# Shaping a minibinder against a Nocardioides DUF222 protein

The starting design is a 94-residue helical minibinder that lays its first two helices against a mostly helical patch of its target, a DUF222 domain-containing protein from Nocardioides. Every structure here is computed, as is every verdict on whether binding rises, falls or holds; nothing is measured.

Target sequence: MSLTTAAKVEVLSVLVRAGREARAPLTPHDCNTVVETSAHLAEIAPTLPERSPGERARATRSAMELFLSLDCPQLAPELREELAQAVEHVVVRHPATAP

Starting design: SKEEIRDAAYAVFLTIMEVAEELGLDEEIEMEFPIKFVQAQEDIENAKSEKEAKKYQKELLKLFKDFVKENGLEDKSEELKKALERFEEVIENN

Structure prediction before any mutation:
């Protein structure tokens, strides 16, 4: 499974879980915004100037938090953090980001 | 529009996941169906022509209908029924 597909699946799983827990009213548009943002950031993660997979993953997480705060402000801060952590987790563990 | 089709597809997916979880189908939902949904959306996005995109949109509709039928969800939610009808209408009119 490619890095971008893995990122999409991971964040989509978090969104489904958040919806089940009634933590936010998630519209289809917001779900797509989150999923596509994760894919774009995961796509560029291997090319970041940071020297290690962990550093690149943390940079990707920070960018995800920033973009979600701007593009999906209705998301609770805790959910934004979970989504960003999901992207970080995928990026740091995926073979495409190995040194 | 592509945005309208995409949003209608997400509406079906989210409703399916909600209904399936209420009925205790957690393992199938967590492992395979979300992956297939994401891959189907990627096929639509990466299609090389409108004709190819239509083919993949119909395949996504079939994926939804097959999952709903296989798991007995057809009559469990009016919202699911409406979401499926909406998605089918949107892909036919675009």
């Amino acid at each position: 499974m490619s890095l971008t597909t893995a990122a999409k699946v991971e964040v989509l799983s978090v969104l489904v879980r958040a919806g089940r827990e009634a933590r936010a009213p998630l519209t289809p548009h917001d779900c797509n915004t989150v999923v596509e943002t994760s894919a774009h950031l995961a796509e560029i993660a291997p090319t970041l100037p940071e020297r290690s997979p962990g550093e690149r993953a943390r940079a990707t997480r920070s960018a995800m938090e920033l973009f979600l705060s701007l593009d999906c402000p209705q998301l609770a801060p805790e959910l934004r953090e979970e989504l960003a952590q999901a992207v970080e987790h995928v990026v740091v563990r995926h073979p495409a980001t190995a040194p | 529009s592509k945005e309208e089709i995409r949003d209608a597809a997400y509406a079906v997916f989210l409703t399916i996941m909600e209904v399936a979880e209420e009925l205790g189908l957690d393992e199938e939902i967590e492992m395979e169906f979300p992956i297939k949904f994401v891959q189907a959306q990627e096929d639509i996005e990466n299609a090389k022509s409108e004709k190819e995109a239509k083919k993949y949109q119909k395949e996504l509709l079939k994926l939804f209908k097959d999952f709903v039928k296989e798991n007995g969800l057809e009559d469990k939610s009016e919202e699911l029924k409406k979401a499926l009808e909406r998605f089918e209408e949107v892909i036919e009119n675009n």

On the binder's first helix, R6, D7, Y10 and L14 face the target's P28, H29, C31 and N32, while F13, M17 and E21 reach its L12, V16 and R20. On the second, I35, F37, V38 and E42 cover the target's T5, K8, V9 and L12. All mutations are in the binder, and each candidate is built from and compared with the best design so far.

## Y10W

Y10, in the first helix, rests on the target's P28, C31 and N32. Can Y10W be regarded as beneficial in the model?

No, predicted binding falls sharply. Tryptophan keeps those contacts and adds the target's L12 and V35, but binder F37 leaves L12 and V38 leaves V9. Although binder M31 and E42 gain contacts, the larger ring may be unsettling the second helix.

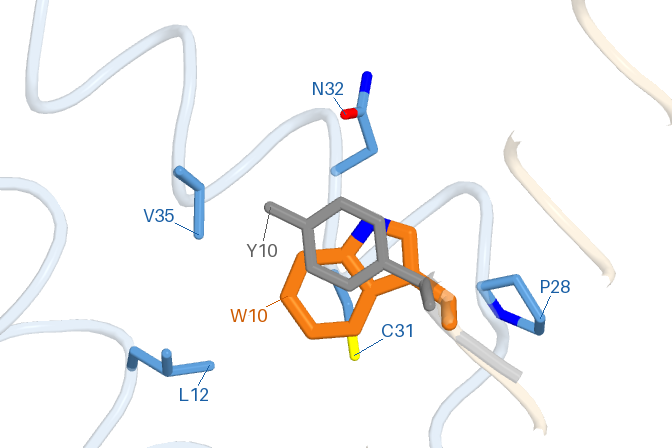
Y10W beside target L12, P28, C31, N32 and V35, with the old side chain gray, the new one orange and target residues blue. In every panel, a dashed line is a polar contact in that particular model; the description keeps to bonds found in a majority of the models.

## D7K and E42Q

D7 lies against the target's P28 and H29. E42 hydrogen-bonds to target T5 and forms a salt bridge with K8. Is D7K with E42Q predicted to gain affinity?

No, predicted affinity drops steeply, and no reliable bound arrangement emerges. Glutamine lacks the charge for the salt bridge, and lysine reverses the charge at position 7, so either could be responsible.

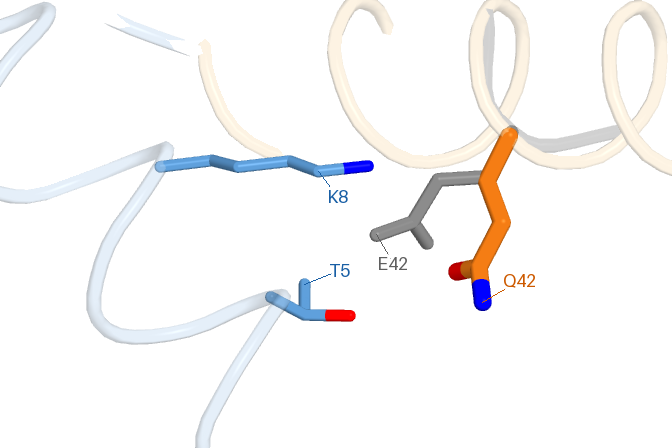
E42Q near target T5 and K8, overlaid on the earlier design's pose.

## D7F and L14Y

D7 meets the target's P28 and H29, and L14, two turns along, touches its C31. How would you characterise the computed effect of D7F with L14Y?

It is strongly unfavourable, and the model cannot place the binder with confidence. Two new aromatic rings may crowd this face of the helix, though their effects cannot be separated.

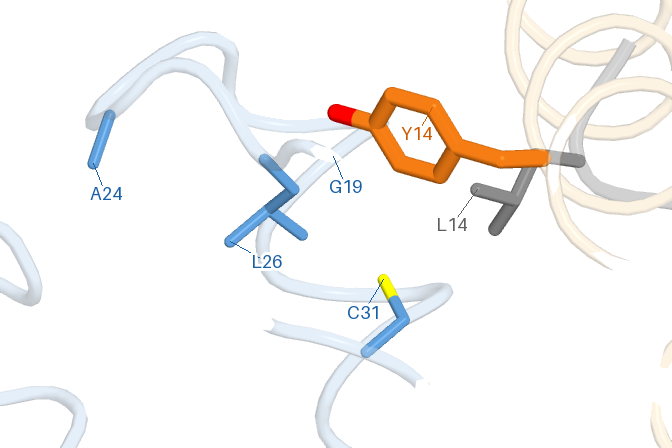
L14Y with target G19, A24, L26 and C31.

## Y10W and E42L

Y10 covers the target's P28, C31 and N32, while E42 makes polar bonds to its T5 and K8. Going by the prediction, would you keep the Y10W, E42L variant or drop it?

Drop it; predicted binding suffers badly, with no dependable pose. Leucine can make neither polar bond, but Y10W alone is already costly in this design, so leucine's share is unknown.

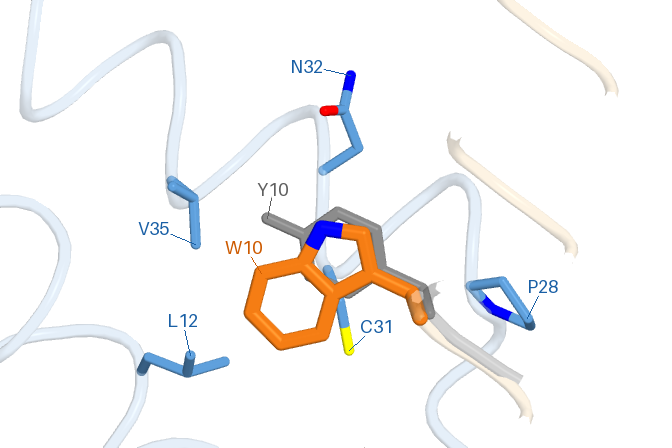
Y10W among target L12, P28, C31, N32 and V35, overlaid on the earlier design's pose.

## D7A and F13N

D7 touches the target's P28 and H29, and F13, also in the first helix, lies across its L12 and V16. Can D7A with F13N be expected to help engage the target?

No, the pair is predicted to be very detrimental, leaving the binder's placement uncertain. Small, polar asparagine is a plausible culprit opposite nonpolar side chains, although trimming D7 may contribute.

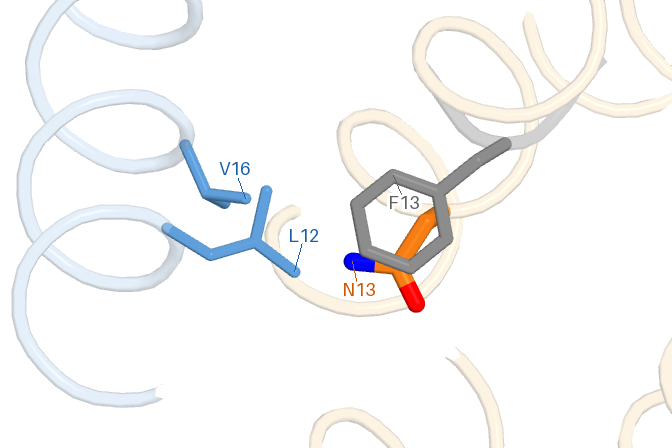
F13N facing target L12 and V16.

## Y10L and N94Q

Y10 sits on the target's P28, C31 and N32. N94, at the binder's C-terminus, has no lasting contact. Does the model give Y10L with N94Q higher affinity?

No, computed affinity is far lower, and the complex is poorly defined. Leucine may be unable to cover the surface that a flat ring covers. That seems likelier than an effect of the terminal residue, but neither mutation is tested alone.

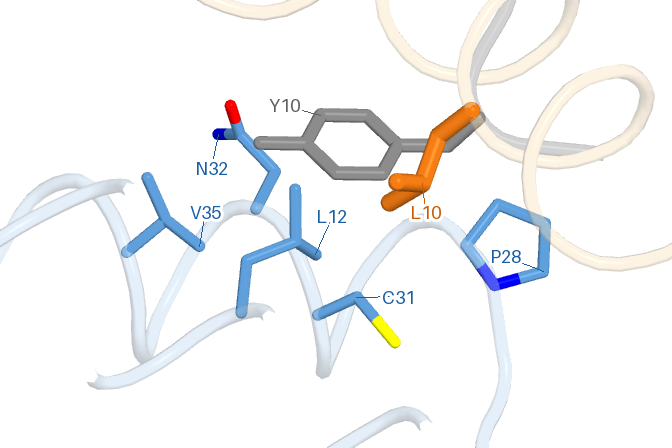
Y10L near target L12, P28, C31, N32 and V35, overlaid on the earlier design's pose.

## R6L and V38I

R6 leans on the target's N32 and hydrogen-bonds to it. V38, in the second helix, fits against target K8 and V9. What is the predicted effect of R6L with V38I?

It is very unfavourable, and no convincing pose appears. Leucine gives up the hydrogen bond and isoleucine adds bulk at a close contact, but this candidate cannot tell us which matters.

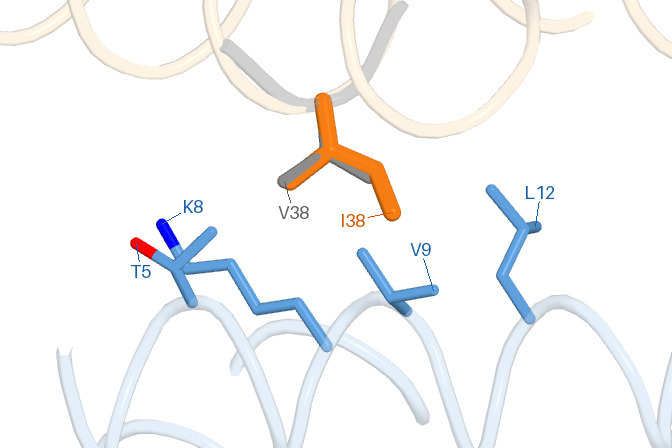
V38I with target T5, K8, V9 and L12, overlaid on the earlier design's pose.

## E3V

E3, near the start of the first helix, only grazes the target's H29. On computed binding, would you keep E3V or drop it?

Either way; predicted binding hardly shifts, and the starting design stays in place. Valine makes no stable contact, while binder L14 picks up target L26. Position 3 probably lies too far toward the rim to matter much.

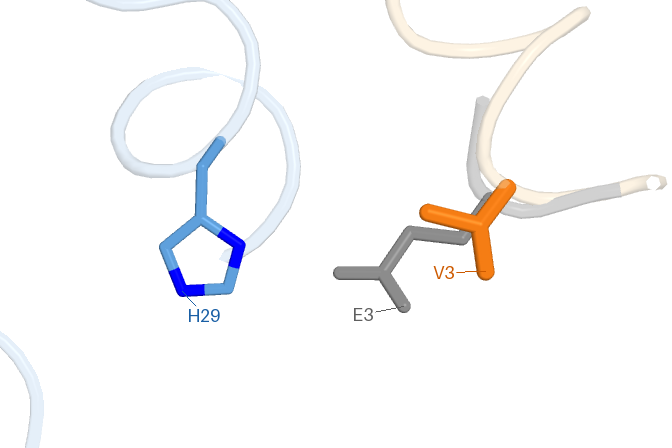
E3V near target H29.

## R6L

Here the only residue replaced is R6, which rests on and hydrogen-bonds to the target's N32. Can R6L be considered beneficial in the model?

No, it is highly detrimental to predicted binding, and the pose again becomes unreliable. A long side chain with a polar tip seems to suit N32, as may a positive charge on this acidic binder. R6L alone could account for the result with V38I.

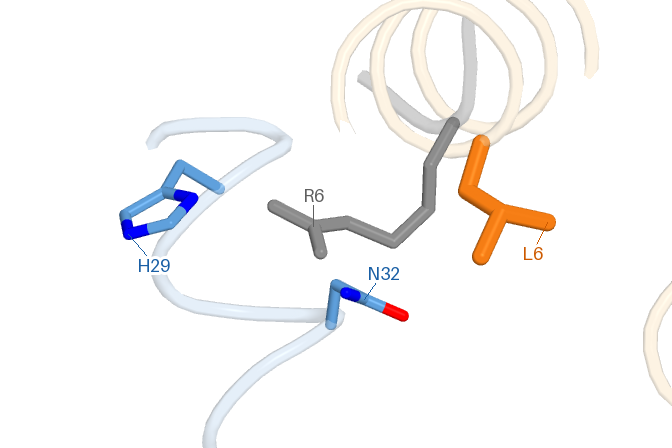
R6L beside target H29 and N32.

## E21G and E45Q

E21, late in the first helix, lies against the target's R20 and forms a salt bridge with it. E45, in the second helix, has no persistent contact. Is E21G with E45Q a predicted gain in affinity?

Yes, predicted affinity improves, and this candidate becomes the best design so far. G21 scarcely reaches R20, which now hydrogen-bonds to the backbone of binder M17. Q45 hydrogen-bonds to target E36. Glycine may make room for R20, and glutamine may relieve repulsion between acids, but neither can be credited alone.

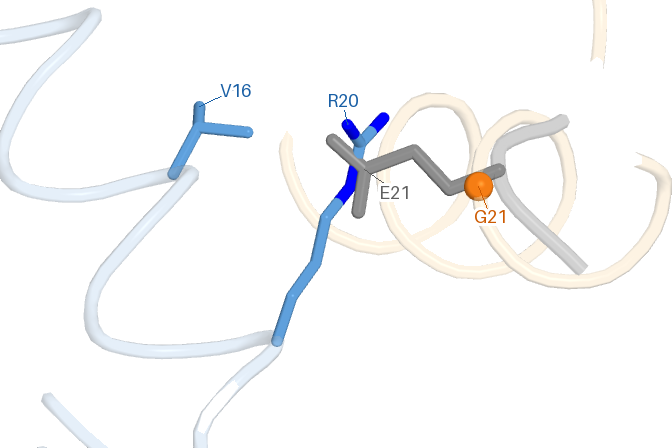
E21G with target V16 and R20.

## Y10W

With G21 and Q45 carried forward, Y10 still rests on the target's P28, C31 and N32. How would you characterise the modelled effect of Y10W now?

It is unfavourable; predicted binding suffers. Tryptophan adds target L12 and V35 and a hydrogen bond to N32. The binder also gains contacts through L14, D26 and P34, but loses D7's contact with target H29, M17's bond to R20 and F37's contact with L12. The ring appears to reshuffle the interface without strengthening it.

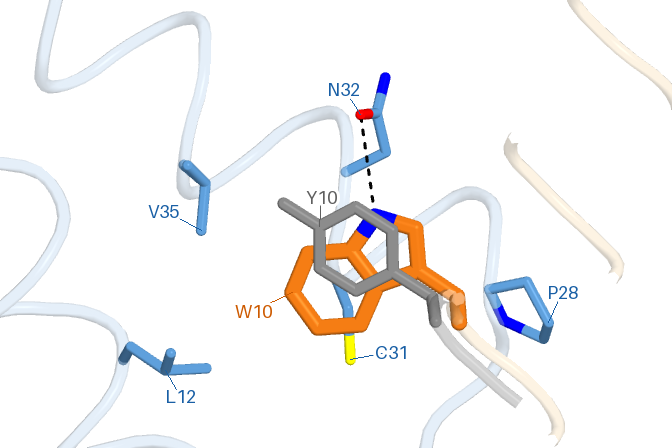
Y10W with target L12, P28, C31, N32 and V35.

## Y10W and E50P

Y10 lies on the target's P28, C31 and N32, whereas E50, in the third helix, has no regular contact. Would the prediction have you keep Y10W with E50P or drop it?

Drop it; computed binding declines. Proline stays clear of the target, and the contacts gained and lost match those of Y10W alone in this design, which points to tryptophan as the cause.

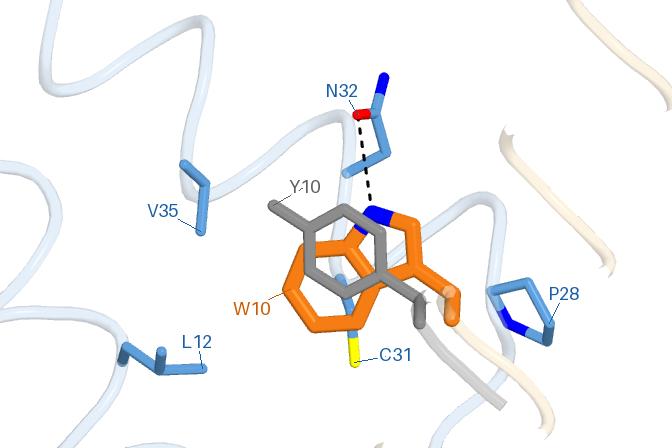
Y10W amid target L12, P28, C31, N32 and V35.

## M31Q

Binder M31, in the second helix, has no consistent contact with the target. Can M31Q be regarded as helpful for predicted binding?

No, it is essentially inconsequential and is not carried forward. Glutamine does not engage the target either, which probably explains why a polar side chain serves about as well as a nonpolar one.

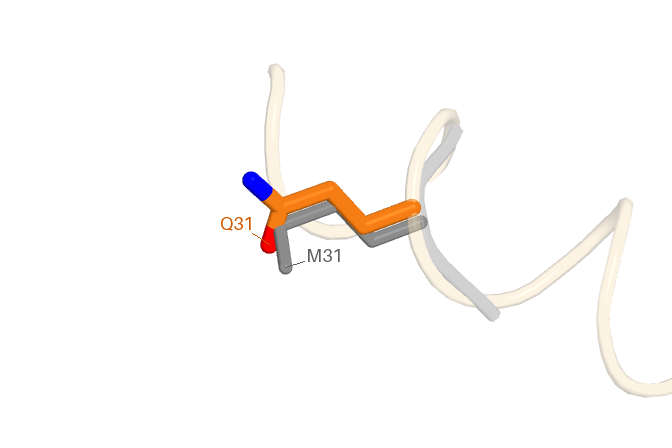
M31Q, with no target residue close enough to be drawn.

## L14I and M17F

L14 touches the target's C31. M17 lies on target V16, with its backbone bonded to R20. Is L14I with M17F expected to raise affinity?

No, predicted affinity is greatly reduced. Isoleucine spreads over target L26, T27, P28 and C31, and phenylalanine meets V16 and R20. However, the backbone hydrogen bond disappears and binder D7 leaves target H29. These stiffer side chains may fit less well despite touching more, though the responsibility cannot be divided.

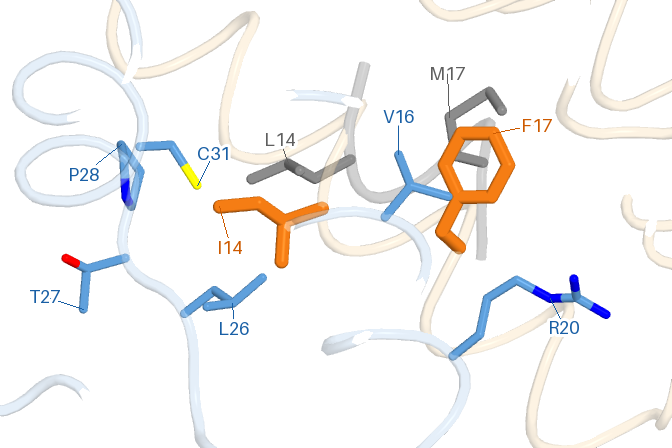
L14I and M17F with target V16, R20, L26, T27, P28 and C31.

## P34I

P34, within the second helix, just brushes the target's V9 and L12. How would you describe the computed effect of P34I?

It is favourable; predicted binding improves, making this the best design so far. Isoleucine settles against target V9, L12 and S13. Binder L14 gains target L26 and E42 now lies against K8, while D7 leaves H29. Isoleucine probably fills underused nonpolar space, and removing proline may also steady the helix.

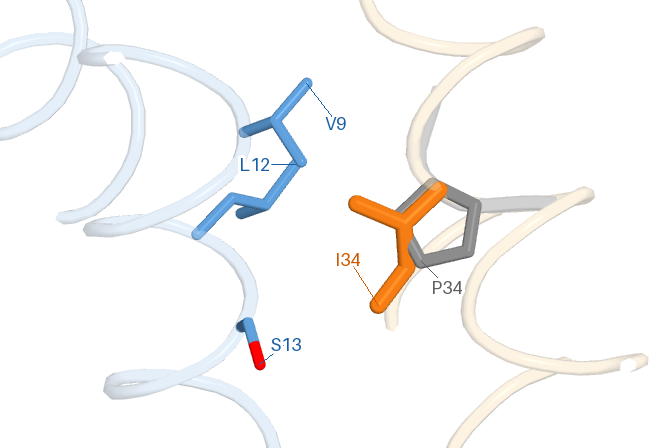
P34I with target V9, L12 and S13.

## Y10W

The design now carries G21, I34 and Q45, with Y10 still on the target's P28, C31 and N32. By the model, would you keep Y10W or drop it?

Either way; predicted binding is about the same, so tyrosine stays. Tryptophan again adds target L12 and V35 and a hydrogen bond to N32, and binder Q45 renews its bond to target E36. This time F37 stays on target L12. I34 may help the second helix accommodate the ring, yet the added contacts bring no clear benefit.

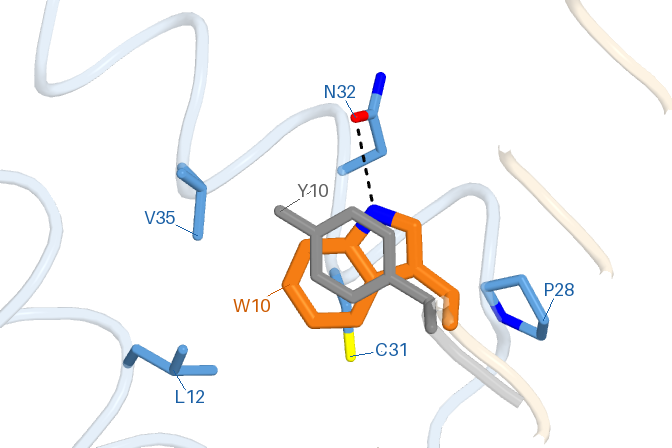
Y10W next to target L12, P28, C31, N32 and V35.

## E42W and Q45H

E42 lies against the target's T5 and K8, with a hydrogen bond to the former and a salt bridge to the latter. Q45 now only skims target K8 and E36. Can E42W with Q45H be expected to benefit binding?

No, the predicted loss is large. Neither new residue holds a contact, and the binder's L14, I34 and I35 lose the target's L26, S13 and M1, respectively. Losing glutamate's polar bonds is a likely cause, although histidine's part is not isolated.

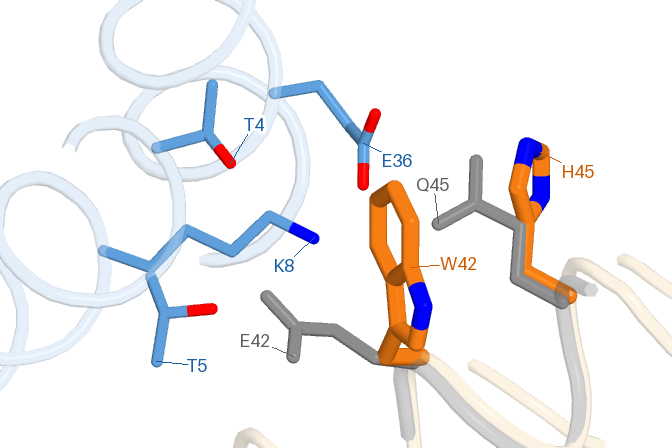
E42W and Q45H near target T4, T5, K8 and E36.

## V38F

V38 nestles against the target's K8 and V9. Is V38F a gain-of-affinity mutation in the model?

No, predicted affinity falls heavily. Phenylalanine also reaches target L12 and V35, and binder M31 meets V9, but I34 loses target L12 and S13, and I35 loses M1. The ring probably takes up space that its neighbours need.

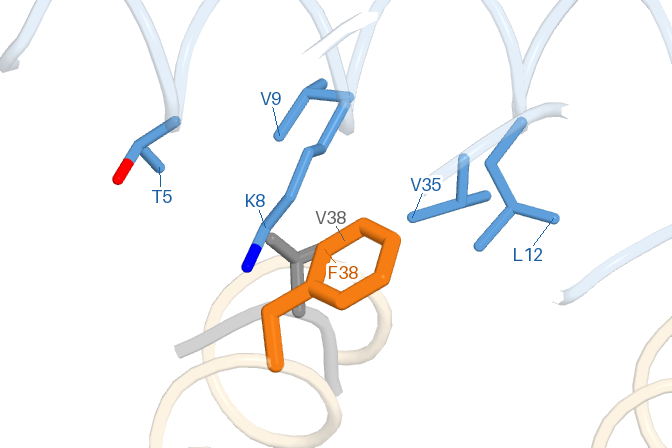
V38F with target T5, K8, V9, L12 and V35.

## What this target wants from a binder

The best design overall carries E21G, P34I and E45Q. It is predicted to bind far better than the starting design, with a confidently modelled interface.

Final design: SKEEIRDAAYAVFLTIMEVAGELGLDEEIEMEFIIKFVQAQEDIQNAKSEKEAKKYQKELLKLFKDFVKENGLEDKSEELKKALERFEEVIENN

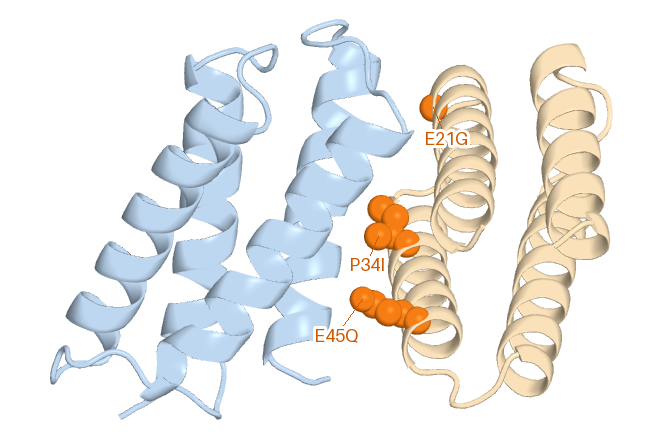
The whole final complex, with the target pale blue, the binder pale orange and side chains that differ from the start as orange spheres.

The predictions favor a closely fitted nonpolar centre. Binder F13 and F37 meet target L12, F13 and M17 cover V16, and L14 lies on L26 and C31. Aliphatic side chains suit the second helix, where I34, I35 and V38 surround target V9. P34I is the only mutation shown to improve predicted binding by itself. At position 10, tyrosine suits target P28, C31 and N32; tryptophan at best matches it.

Around that centre, the predictions favor polar partners: binder R6 against target N32, D7 beside P28, and E42 bonded to T5 and K8. Target R20 pairs with binder E30 and the backbone of M17. G21 and Q45 are supported only as a pair, and the case for D7, F13 and E42 rests on contacts and combined mutations.

The models argue against leucine at position 6, a large ring at position 38, and combinations that remove the acid at 42 or the aromatic at 10 or 13. Against this target, added bulk appears to help where there is room for it, and to hurt where it displaces existing contacts.